Engineer: The target is a YgjP-like metallopeptidase domain-containing protein from Vogesella: MNARHGALTLTLPDGPVAVRLTRRQRQSVGIRIQRGEVEVIAPPGVSLAYLQEVLAKKRDWIAGHLARHRDSAGQQVAHPDMVLFAGENLQLHCHAAQRISARVEGSALHLAGPQLELPARRQAALVSWLQREAKRRFAERLQLWLPRAARPLSGWALSGARSRWGSCSGRGVVRLNWRLVQAPPAILDYVIAHELAHLLHMNHSKAFWAEVERLYPGWQGARQWLKQHGESLFHHG

The starting nanobody, numbered sequentially along its chain, is: QVQLQESGGGLVQPGGSLRLSCAASGTKIRDSLMGWYRQAPGKERELVASILGGGITHYAESVEGRFTISRDNVKNTLYLQMNSLKPEDTAMYYCRDIIRDSWGQGTQVTVSS

A model of the two together, with the target as the first chain:
């Protein structure tokens, strides 16, 4: 089995879609769609031509699943000209200027600065703005929650971790993922409540979840939102 | 200085319906976690329903399928539509801004034949 991983392209009514190929020991070809990505899983000896034929036969099924994924409530599909901010999808407008600046106006984000026609420069400016907004907004939201915490907080900071939304150290330092500034504010609030509950209970015991419930009744909905939509918060890095 | 004012309570027969309203000031309900609670005579106050930013809702098991929480962000008003009311739904109903831990004064709901 020379290539365990590869790529294919499937032409759909809305245009071409990349399909990730994974080869492993199995009896048949499978198709998996997760987080808007298409994967075909195939035995090692199956030809690319046969895989293209299987994908073509399933194109309507694949297109339907991709469309339902994009249309899910609260789900936002990343687009080069769109930015999620506080649960709202903002149209990105870039402007030439000598200095970097950003302003939200209605449903638009106006990002001004040098060389924003270059995608890497645009992305860096956008991420920097999101992180500055996260620092400000998270400090404000945390101040609202602290009087309800059962134990005092030692400190807090932003995090860029890709594997978690928040953390609480044994010394009581809370870290909050800056990408949460893109989510509806109530989702940030859930992560805050979750990490504040860790001030009492370091593991995810029944007592921990009782404290989460005390702080944030209905937390299951917010947790489910992150499970379903959290990957969309990584579109811009 | 969050202020929450409930209205819409009253006397209703079993199987009937009521719609409670909670007018809010000093907070934007679209940006907060809002909830309805109730306290029956001799019992502890309990969560009935909550609504998150983005419109995600949560309901106590005892009211699921019968009650609907909603909001009007323009009027800054939280609602609870109560259908198929039962005698055990009799309680004082309270609106709460959960994040700011602010409560309304309550509105009485009485379900009796």
């Amino acid at each position: 089995m020379n290539a365990r991983h590869g790529a294919l392209t499937l032409t759909l009514p809305d245009g071409p879609v990349a399909v990730r190929l994974t080869r492993r020991q199995r009896q048949s070809v499978g198709i998996r769609i997760q987080r808007g990505e298409v994967e075909v899983i195939a035995p090692p000896g199956v030809s690319l031509a046969y895989l293209q034929e299987v994908l073509a036969k399933k194109r309507d099924w694949i297109a339907g699943h991709l469309a339902r994924h994009r249309d899910s409530a609260g789900q936002q599909v990343a687009h080069p000209d769109m930015v999620l901010f506080a649960g709202e999808n903002l149209q990105l407008h870039c402007h030439a200027a000598q200095r970097i600046s950003a302003r939200v106006e209605g449903s638009a984000l106006h990002l001004a600065g040098p060389q924003l026609e270059l995608p890497a420069r645009r992305q860096a400016a956008l991420v920097s703005w999101l992180q500055r907004e996260a620092k400000r907004r998270f400090a404000e939201r945390l101040q609202l929650w602290l009087p309800r915490a059962a134990r005092p907080l030692s400190g807090w900071a932003l995090s860029g971790a890709r594997s978690r939304w928040g953390s609480c150290s044994g010394r009581g330092v809370v870290r909050l993922n800056w990408r949460l500034v893109q989510a509806p504010p109530a989702i940030l609030d859930y992560v805050i409540a979750h990490e504040l509950a860790h001030l009492l209970h370091m593991n995810h015991s029944k007592a921990f979840w009782a404290e989460v419930e005390r702080l944030y009744p209905g937390w299951q909905g917010a947790r489910q939102w992150l499970k379903q939509h959290g990957e969309s918060l990584f579109h811009h890095g | 200085q969050v202020q929450l004012q409930e209205s819409g309570g009253g006397l209703v027969q079993p199987g009937g319906s009521l719609r409670l309203s909670c007018a809010a000031s000093g907070t934007k309900i679209r940006d907060s976690l809002m909830g309805w609670y109730r306290q029956a005579p001799g019992k502890e106050r309990e969560l009935v329903a909550s609504i998150l930013g983005g419109g995600i809702t949560h309901y106590a098991e005892s009211v699921e399928g019968r009650f609907t929480i909603s909001r009007d962000n323009v009027k800054n008003t939280l609602y609870l539509q109560m259908n198929s009311l039962k005698p055990e739904d009799t309680a004082m109903y309270y609106c709460r801004d959960i994040i700011r831990d602010s409560w309304g004064q309550g509105t009485q709901v009485t379900v009796s034949s």

Analyst: All the structures and changes in binding here come from prediction, not measurement.

Engineer: What happens if the nanobody takes histidine 58 to threonine and isoleucine 98 to leucine?

Analyst: His58, in CDR2, rests on the target's Gly218. Ile98, in CDR3, lies against the target's Pro217 and has a backbone hydrogen bond to Arg148. The mutant is predicted to bind far worse, so the starting nanobody remains the working design. No reliable pose emerges to show which substitution is responsible.

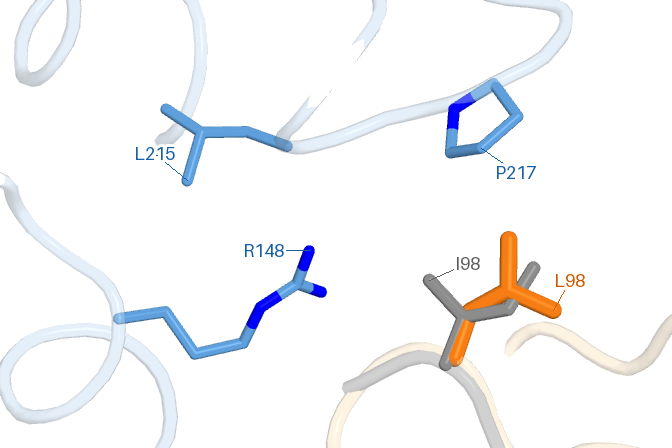
Isoleucine 98 to leucine, with the old side chain gray, the new one orange, and target residues Arg148, Leu215 and Pro217 blue. In every panel, a dashed line is a polar contact in that particular model; only those that persist from model to model count as bonds in the text.

Engineer: How about serine 50 to tyrosine with leucine 52 to isoleucine, both in CDR2?

Analyst: Ser50 only grazes the target's Pro217 and Gly218, while Leu52 sits against its Ala186, Tyr216 and Ala222. The pair is expected to reduce affinity and is dropped. Tyr50 meets Gly218 and hydrogen-bonds to its backbone, but Ile52 loses Tyr216, and the nanobody's framework Leu47 loses Pro217. The added ring may disturb neighbouring packing that is worth more than the new bond.

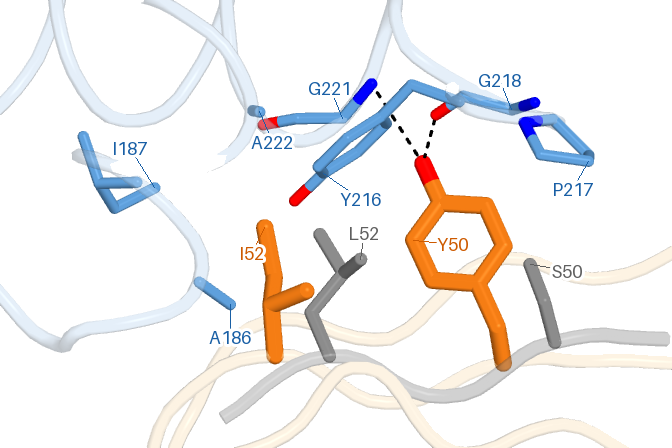
Leucine 52 to isoleucine and serine 50 to tyrosine, near target residues Ala186, Tyr216, Pro217, Gly218 and Ala222.

Engineer: And leucine 33 to phenylalanine, in CDR1?

Analyst: Leu33 touches Tyr216 in a target loop. This substitution is predicted to be severely damaging and is not kept. The mutant cannot be placed with confidence, though the larger, stiffer side chain may fit poorly among its present neighbours.

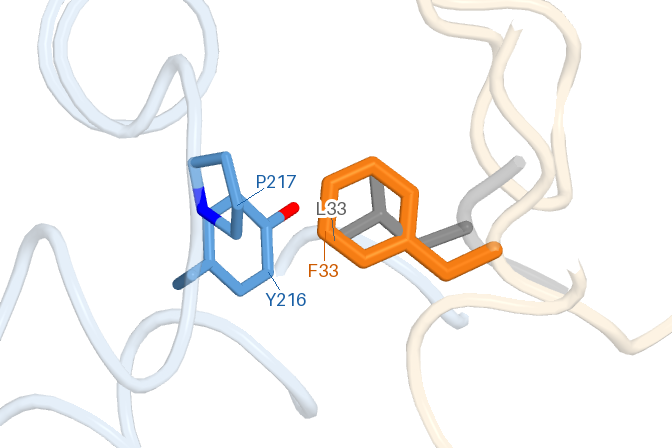
Leucine 33 to phenylalanine, beside the target's Tyr216 and Pro217.

Engineer: What does serine 50 to glycine do?

Analyst: Ser50 has only that glancing contact with the target's Pro217 and Gly218. The mutant is predicted to bind better and becomes the working design. Gly50 makes no consistent contact itself, but the nanobody shifts, and its Leu33 now also reaches the target's Trp145 and Ala186. Removing a side chain may let the surrounding hydrophobic residues settle more favourably.

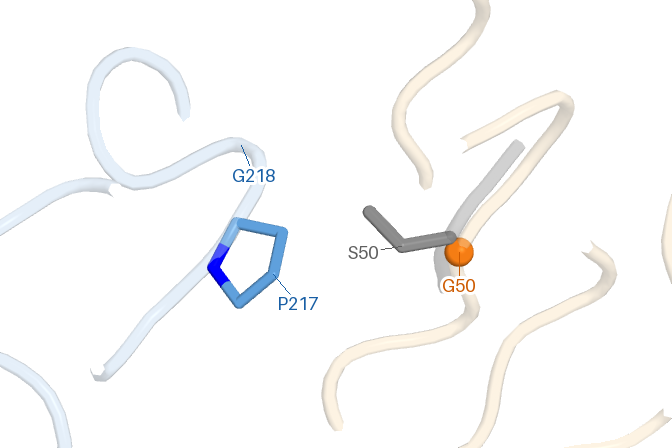
Serine 50 to glycine, with the target's Pro217 and Gly218.

Engineer: What about leucine 52 to valine with isoleucine 99 to histidine?

Analyst: Leu52 now leans on the target's Tyr216, and Ile99, in CDR3, covers Leu144 and Trp145 on a target helix. These substitutions are expected to reduce affinity sharply, so neither stays. There is no trustworthy pose to inspect. A polar histidine may suit that hydrophobic patch poorly, but its effect cannot be separated from the valine's.

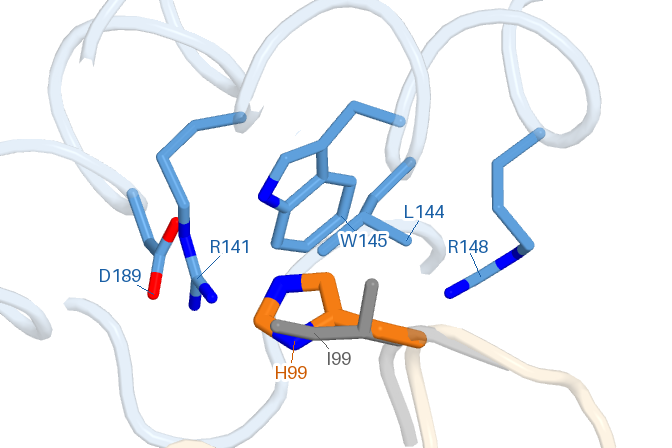
Isoleucine 99 to histidine, overlaid on the earlier design's pose, with target residues Arg141, Leu144, Trp145, Arg148 and Asp189.

Engineer: Suppose the substitutions are aspartate 31 to glutamine and isoleucine 99 to valine?

Analyst: Asp31, in CDR1, has a backbone hydrogen bond to the target's Arg141, and Ile99 sits on its Leu144 and Trp145. This mutant is predicted to bind worse and is set aside. Both new residues keep those contacts, but the pose moves. The nanobody's Leu52, Thr57 and Glu61 pick up the target's Ala186, Gln34 and Arg26, respectively. Meanwhile its Leu33 loses the target's Trp145 and Ala186, and its Asp101 loses Arg148. The new contacts apparently fail to repay the lost packing.

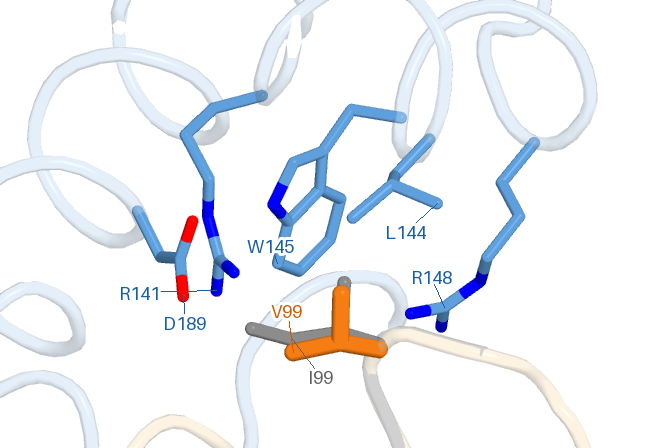
Isoleucine 99 to valine, with the old binder overlaid on the new pose, near target residues Leu144, Trp145 and Arg148.

Engineer: How does leucine 52 to isoleucine fare alone?

Analyst: Leu52's partner on the target is Tyr216. The substitution is predicted to be tolerated, with no real gain, so leucine stays. Ile52 holds Tyr216 and adds the target's Ala186, suggesting that either isomer fits. That points toward Tyr50 as the trouble in the earlier pairing, though the backgrounds differ.

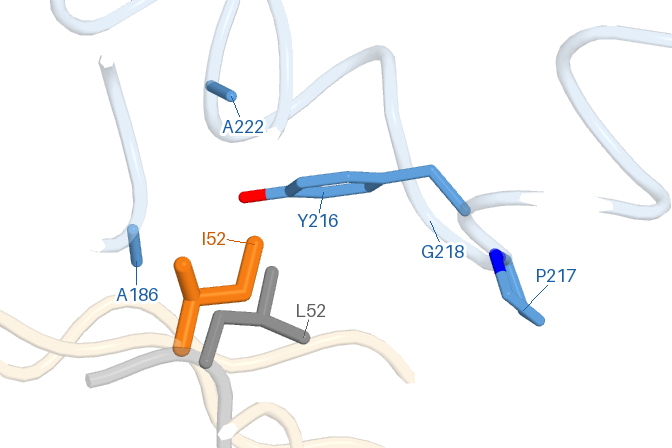
Leucine 52 to isoleucine, among target residues Ala186, Tyr216, Pro217, Gly218 and Ala222.

Engineer: And leucine 33 to lysine together with leucine 52 to tryptophan?

Analyst: Leu33 nestles against the target's Trp145, Ala186 and Tyr216, sharing the last with Leu52. The combination is predicted to be highly damaging and is discarded. It yields no dependable pose. Burying a charge among hydrophobic groups could be costly, as could forcing a bulky indole in beside it.

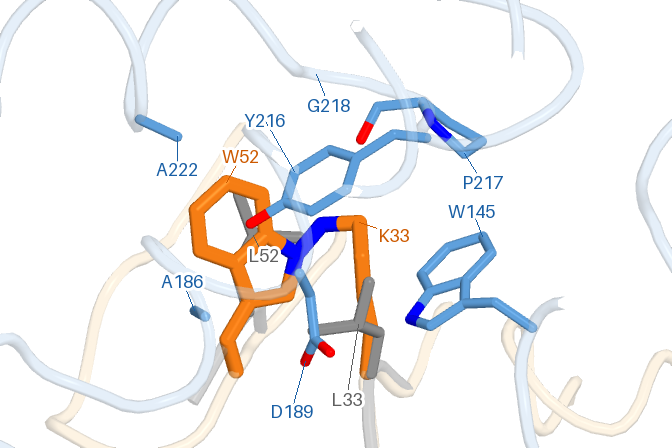
Leucine 52 to tryptophan and leucine 33 to lysine, overlaid on the earlier design's pose, with target residues Trp145, Ala186 and Tyr216.

Engineer: With Gly50 in place, what does leucine 33 to phenylalanine give?

Analyst: Here Leu33 spans the target's Trp145, Ala186 and Tyr216. The mutant is predicted to bind much worse, leaving the working design unchanged. In a shifted pose, Phe33 touches the target's Tyr216 and Pro217 but misses Trp145 and Ala186. The nanobody's Leu52 gains Ala186, while its Asp101 loses the target's Arg148. In these surroundings, the ring seems to fit only by displacing the nanobody.

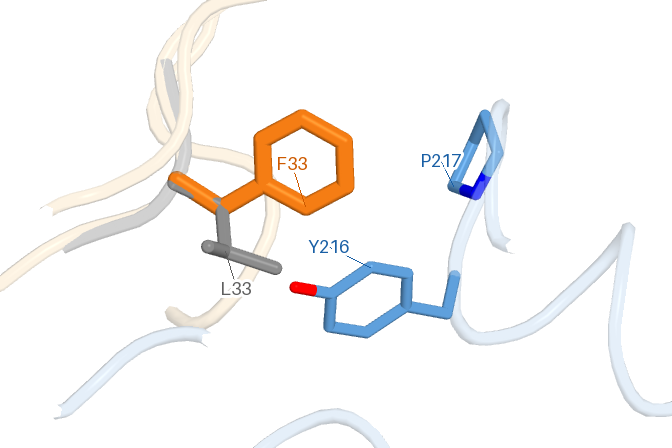
Leucine 33 to phenylalanine, with the old binder overlaid on the new pose, beside the target's Tyr216 and Pro217.

Engineer: What comes of leucine 52 to proline and isoleucine 56 to leucine?

Analyst: Both are in CDR2, where Leu52 contacts the target's Tyr216 and Ile56 its Ile187 and Trp225. The pair is expected to enhance affinity and joins Gly50 in the working design. Pro52 keeps Tyr216, and Leu56 moves onto the target's Ala222. As the pose changes, the nanobody's Leu33 gives up the target's Trp145 and Ala186, so the contacts do not explain the gain. Proline might stiffen the loop in a useful shape, but neither substitution is seen alone.

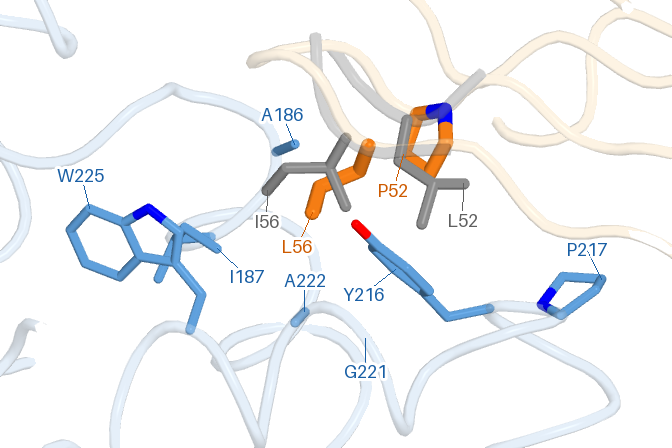
Isoleucine 56 to leucine and leucine 52 to proline, with target residues Ile187, Tyr216, Ala222 and Trp225.

Engineer: How about leucine 33 to asparagine plus histidine 58 to asparagine?

Analyst: Leu33 lies on the target's Tyr216, and His58 on its Gly218. This mutant is predicted to bind worse and is not carried forward. The nanobody shifts, with Asn33 merely brushing the target's Tyr216 and Pro217, and Asn58 its Pro217 and Gly218. These small polar side chains probably cover the loop too thinly.

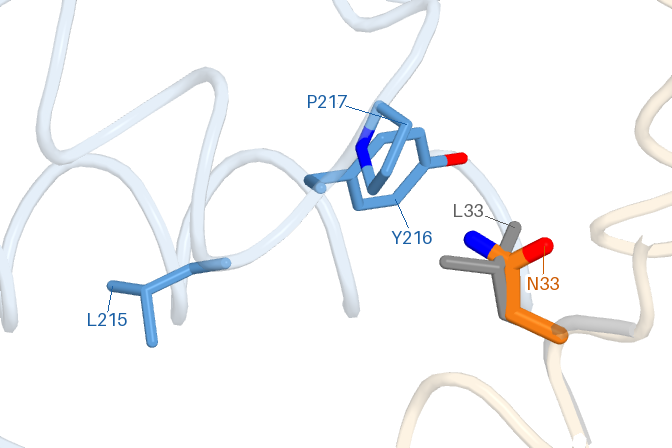
Leucine 33 to asparagine, near target residues Leu215, Tyr216 and Pro217.

Engineer: What if leucine 33 to phenylalanine comes with glycine 53 to tyrosine?

Analyst: Leu33 contacts the target's Tyr216, while Gly53, in CDR2, scarcely reaches its Ala186. Together the substitutions are predicted to be advantageous, and both enter the working design. Phe33 bridges the target's Trp145, Tyr216 and Pro217. Tyr53 lies against the target's Arg141 and Pro185 and forms a hydrogen bond with Ala186, backbone to backbone. The nanobody's Pro52 also gains Ala186, and its Leu56 trades the target's Ala222 for Ala186 and Ile187.

Phenylalanine alone is predicted to be very damaging in the two earlier backgrounds, so its fit probably depends on the remodelled CDR2. How much either new ring contributes is unresolved.

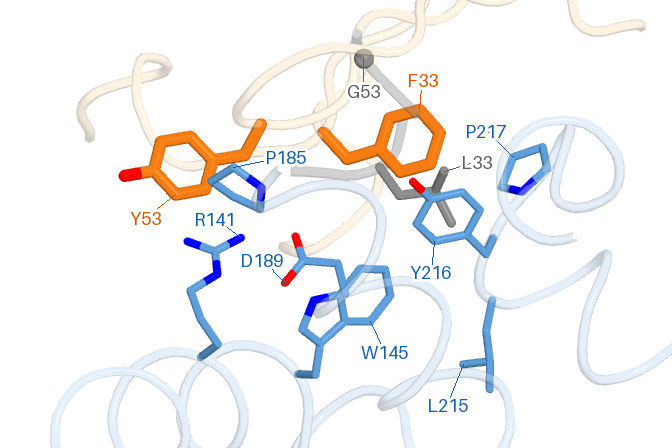
Leucine 33 to phenylalanine and glycine 53 to tyrosine, with target residues Arg141, Trp145, Pro185, Tyr216 and Pro217.

Engineer: What is the effect of tyrosine 53 to phenylalanine?

Analyst: Tyr53 rests on the target's Arg141 and Pro185, with its backbone bonded to Ala186. The mutant is predicted to bind about as well, and tyrosine is retained. Phe53 preserves all those contacts, so the hydroxyl appears dispensable.

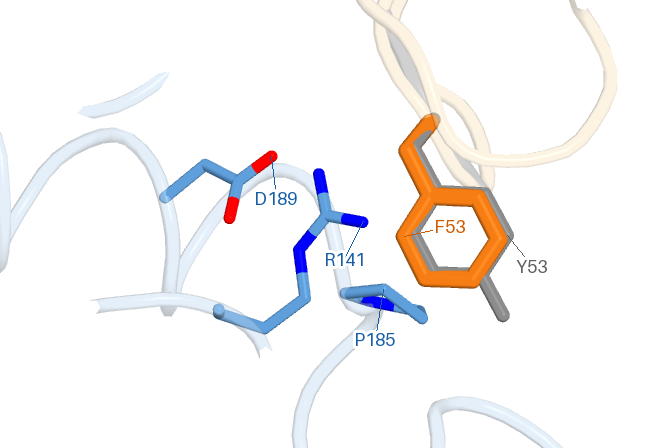
Tyrosine 53 to phenylalanine, beside target residues Arg141, Pro185 and Asp189.

Engineer: And glycine 54 to methionine, next along CDR2?

Analyst: Gly54 skims the target's Pro184, Pro185 and Ala186. The substitution is expected to reduce affinity, so glycine stays. Met54 settles on Pro185, but the pose moves: the nanobody's Pro52 loses the target's Tyr216, and its Leu56 loses Ala186 and Ile187. A long side chain here may lever the loop away from its other partners.

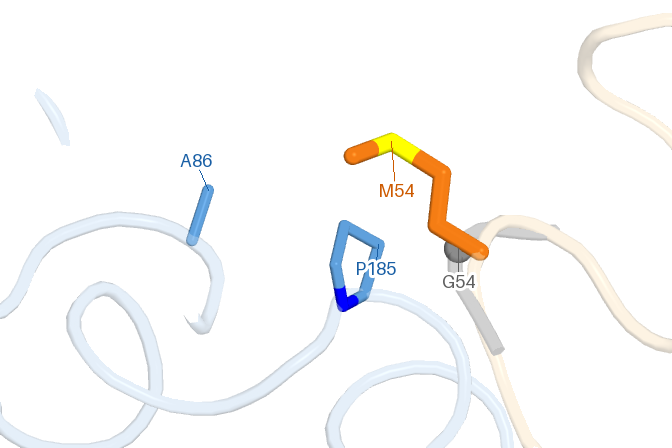
Glycine 54 to methionine, with the target's Ala86 and Pro185.

Engineer: What about aspartate 31 to isoleucine with glycine 55 to arginine?

Analyst: Asp31 has its backbone bond to the target's Arg141, and Gly55, in CDR2, makes faint contact with the target's Ala186. The pair is predicted to be damaging and is left out. Ile31 keeps the bond, and Arg55 forms a salt bridge with the target's Glu88, but the nanobody's Pro52 comes off the target's Tyr216. The charge pair may not offset that lost packing, though either substitution could be at fault.

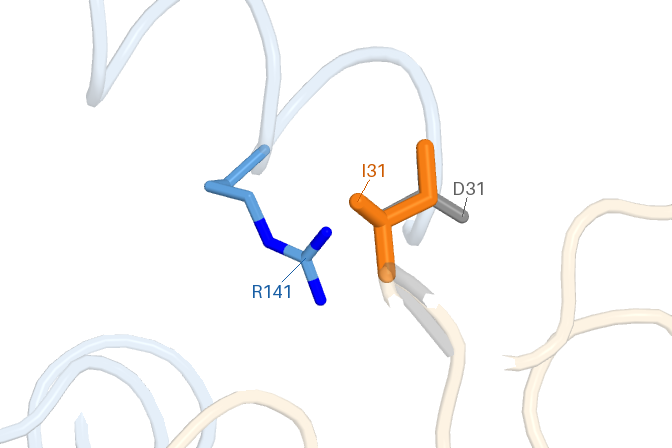
Aspartate 31 to isoleucine, beside the target's Arg141.

Engineer: Which design is best overall?

Analyst: It combines leucine 33 to phenylalanine, serine 50 to glycine, leucine 52 to proline, glycine 53 to tyrosine and isoleucine 56 to leucine. It is predicted to bind far better than the starting nanobody, and its interface is modelled with confidence.

Its sequence is: QVQLQESGGGLVQPGGSLRLSCAASGTKIRDSFMGWYRQAPGKERELVAGIPYGGLTHYAESVEGRFTISRDNVKNTLYLQMNSLKPEDTAMYYCRDIIRDSWGQGTQVTVSS

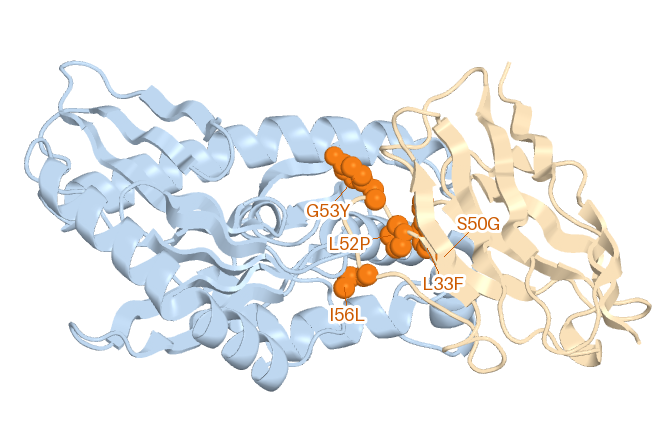
The whole final complex, with the target pale blue, the nanobody pale orange, and side chains that differ from the start as orange spheres.

Engineer: So what does this target want from a binder?

Analyst: The predictions favor closely fitted hydrophobic contact across the target's Leu144 and Trp145, Pro185 through Ile187, and the loop from Tyr216 to Gly218. On the nanobody, position 33 suits a hydrophobic residue, with phenylalanine succeeding only alongside Pro52, Tyr53 and Leu56. Position 53 takes tyrosine or phenylalanine against the target's Arg141 and Pro185. Proline at 52 covers the target's Ala186 and Tyr216, and leucine at 56 reaches its Ala186, Ile187 and Trp225.

They also favor keeping the nanobody's Ile99 on the target's Leu144 and Trp145, and its Leu47, His58 and Ile98 along the target loop. Backbone hydrogen bonds tie nanobody positions 31, 53 and 98 to the target's Arg141, Ala186 and Arg148.

Glycine is favored at nanobody positions 50 and 54, and possibly 55. Polar or charged residues at 33 and 99, and tryptophan at 52, look best avoided, although that evidence comes from paired substitutions. An added hydrogen bond or salt bridge is not expected to help here when it comes at the cost of the central packing.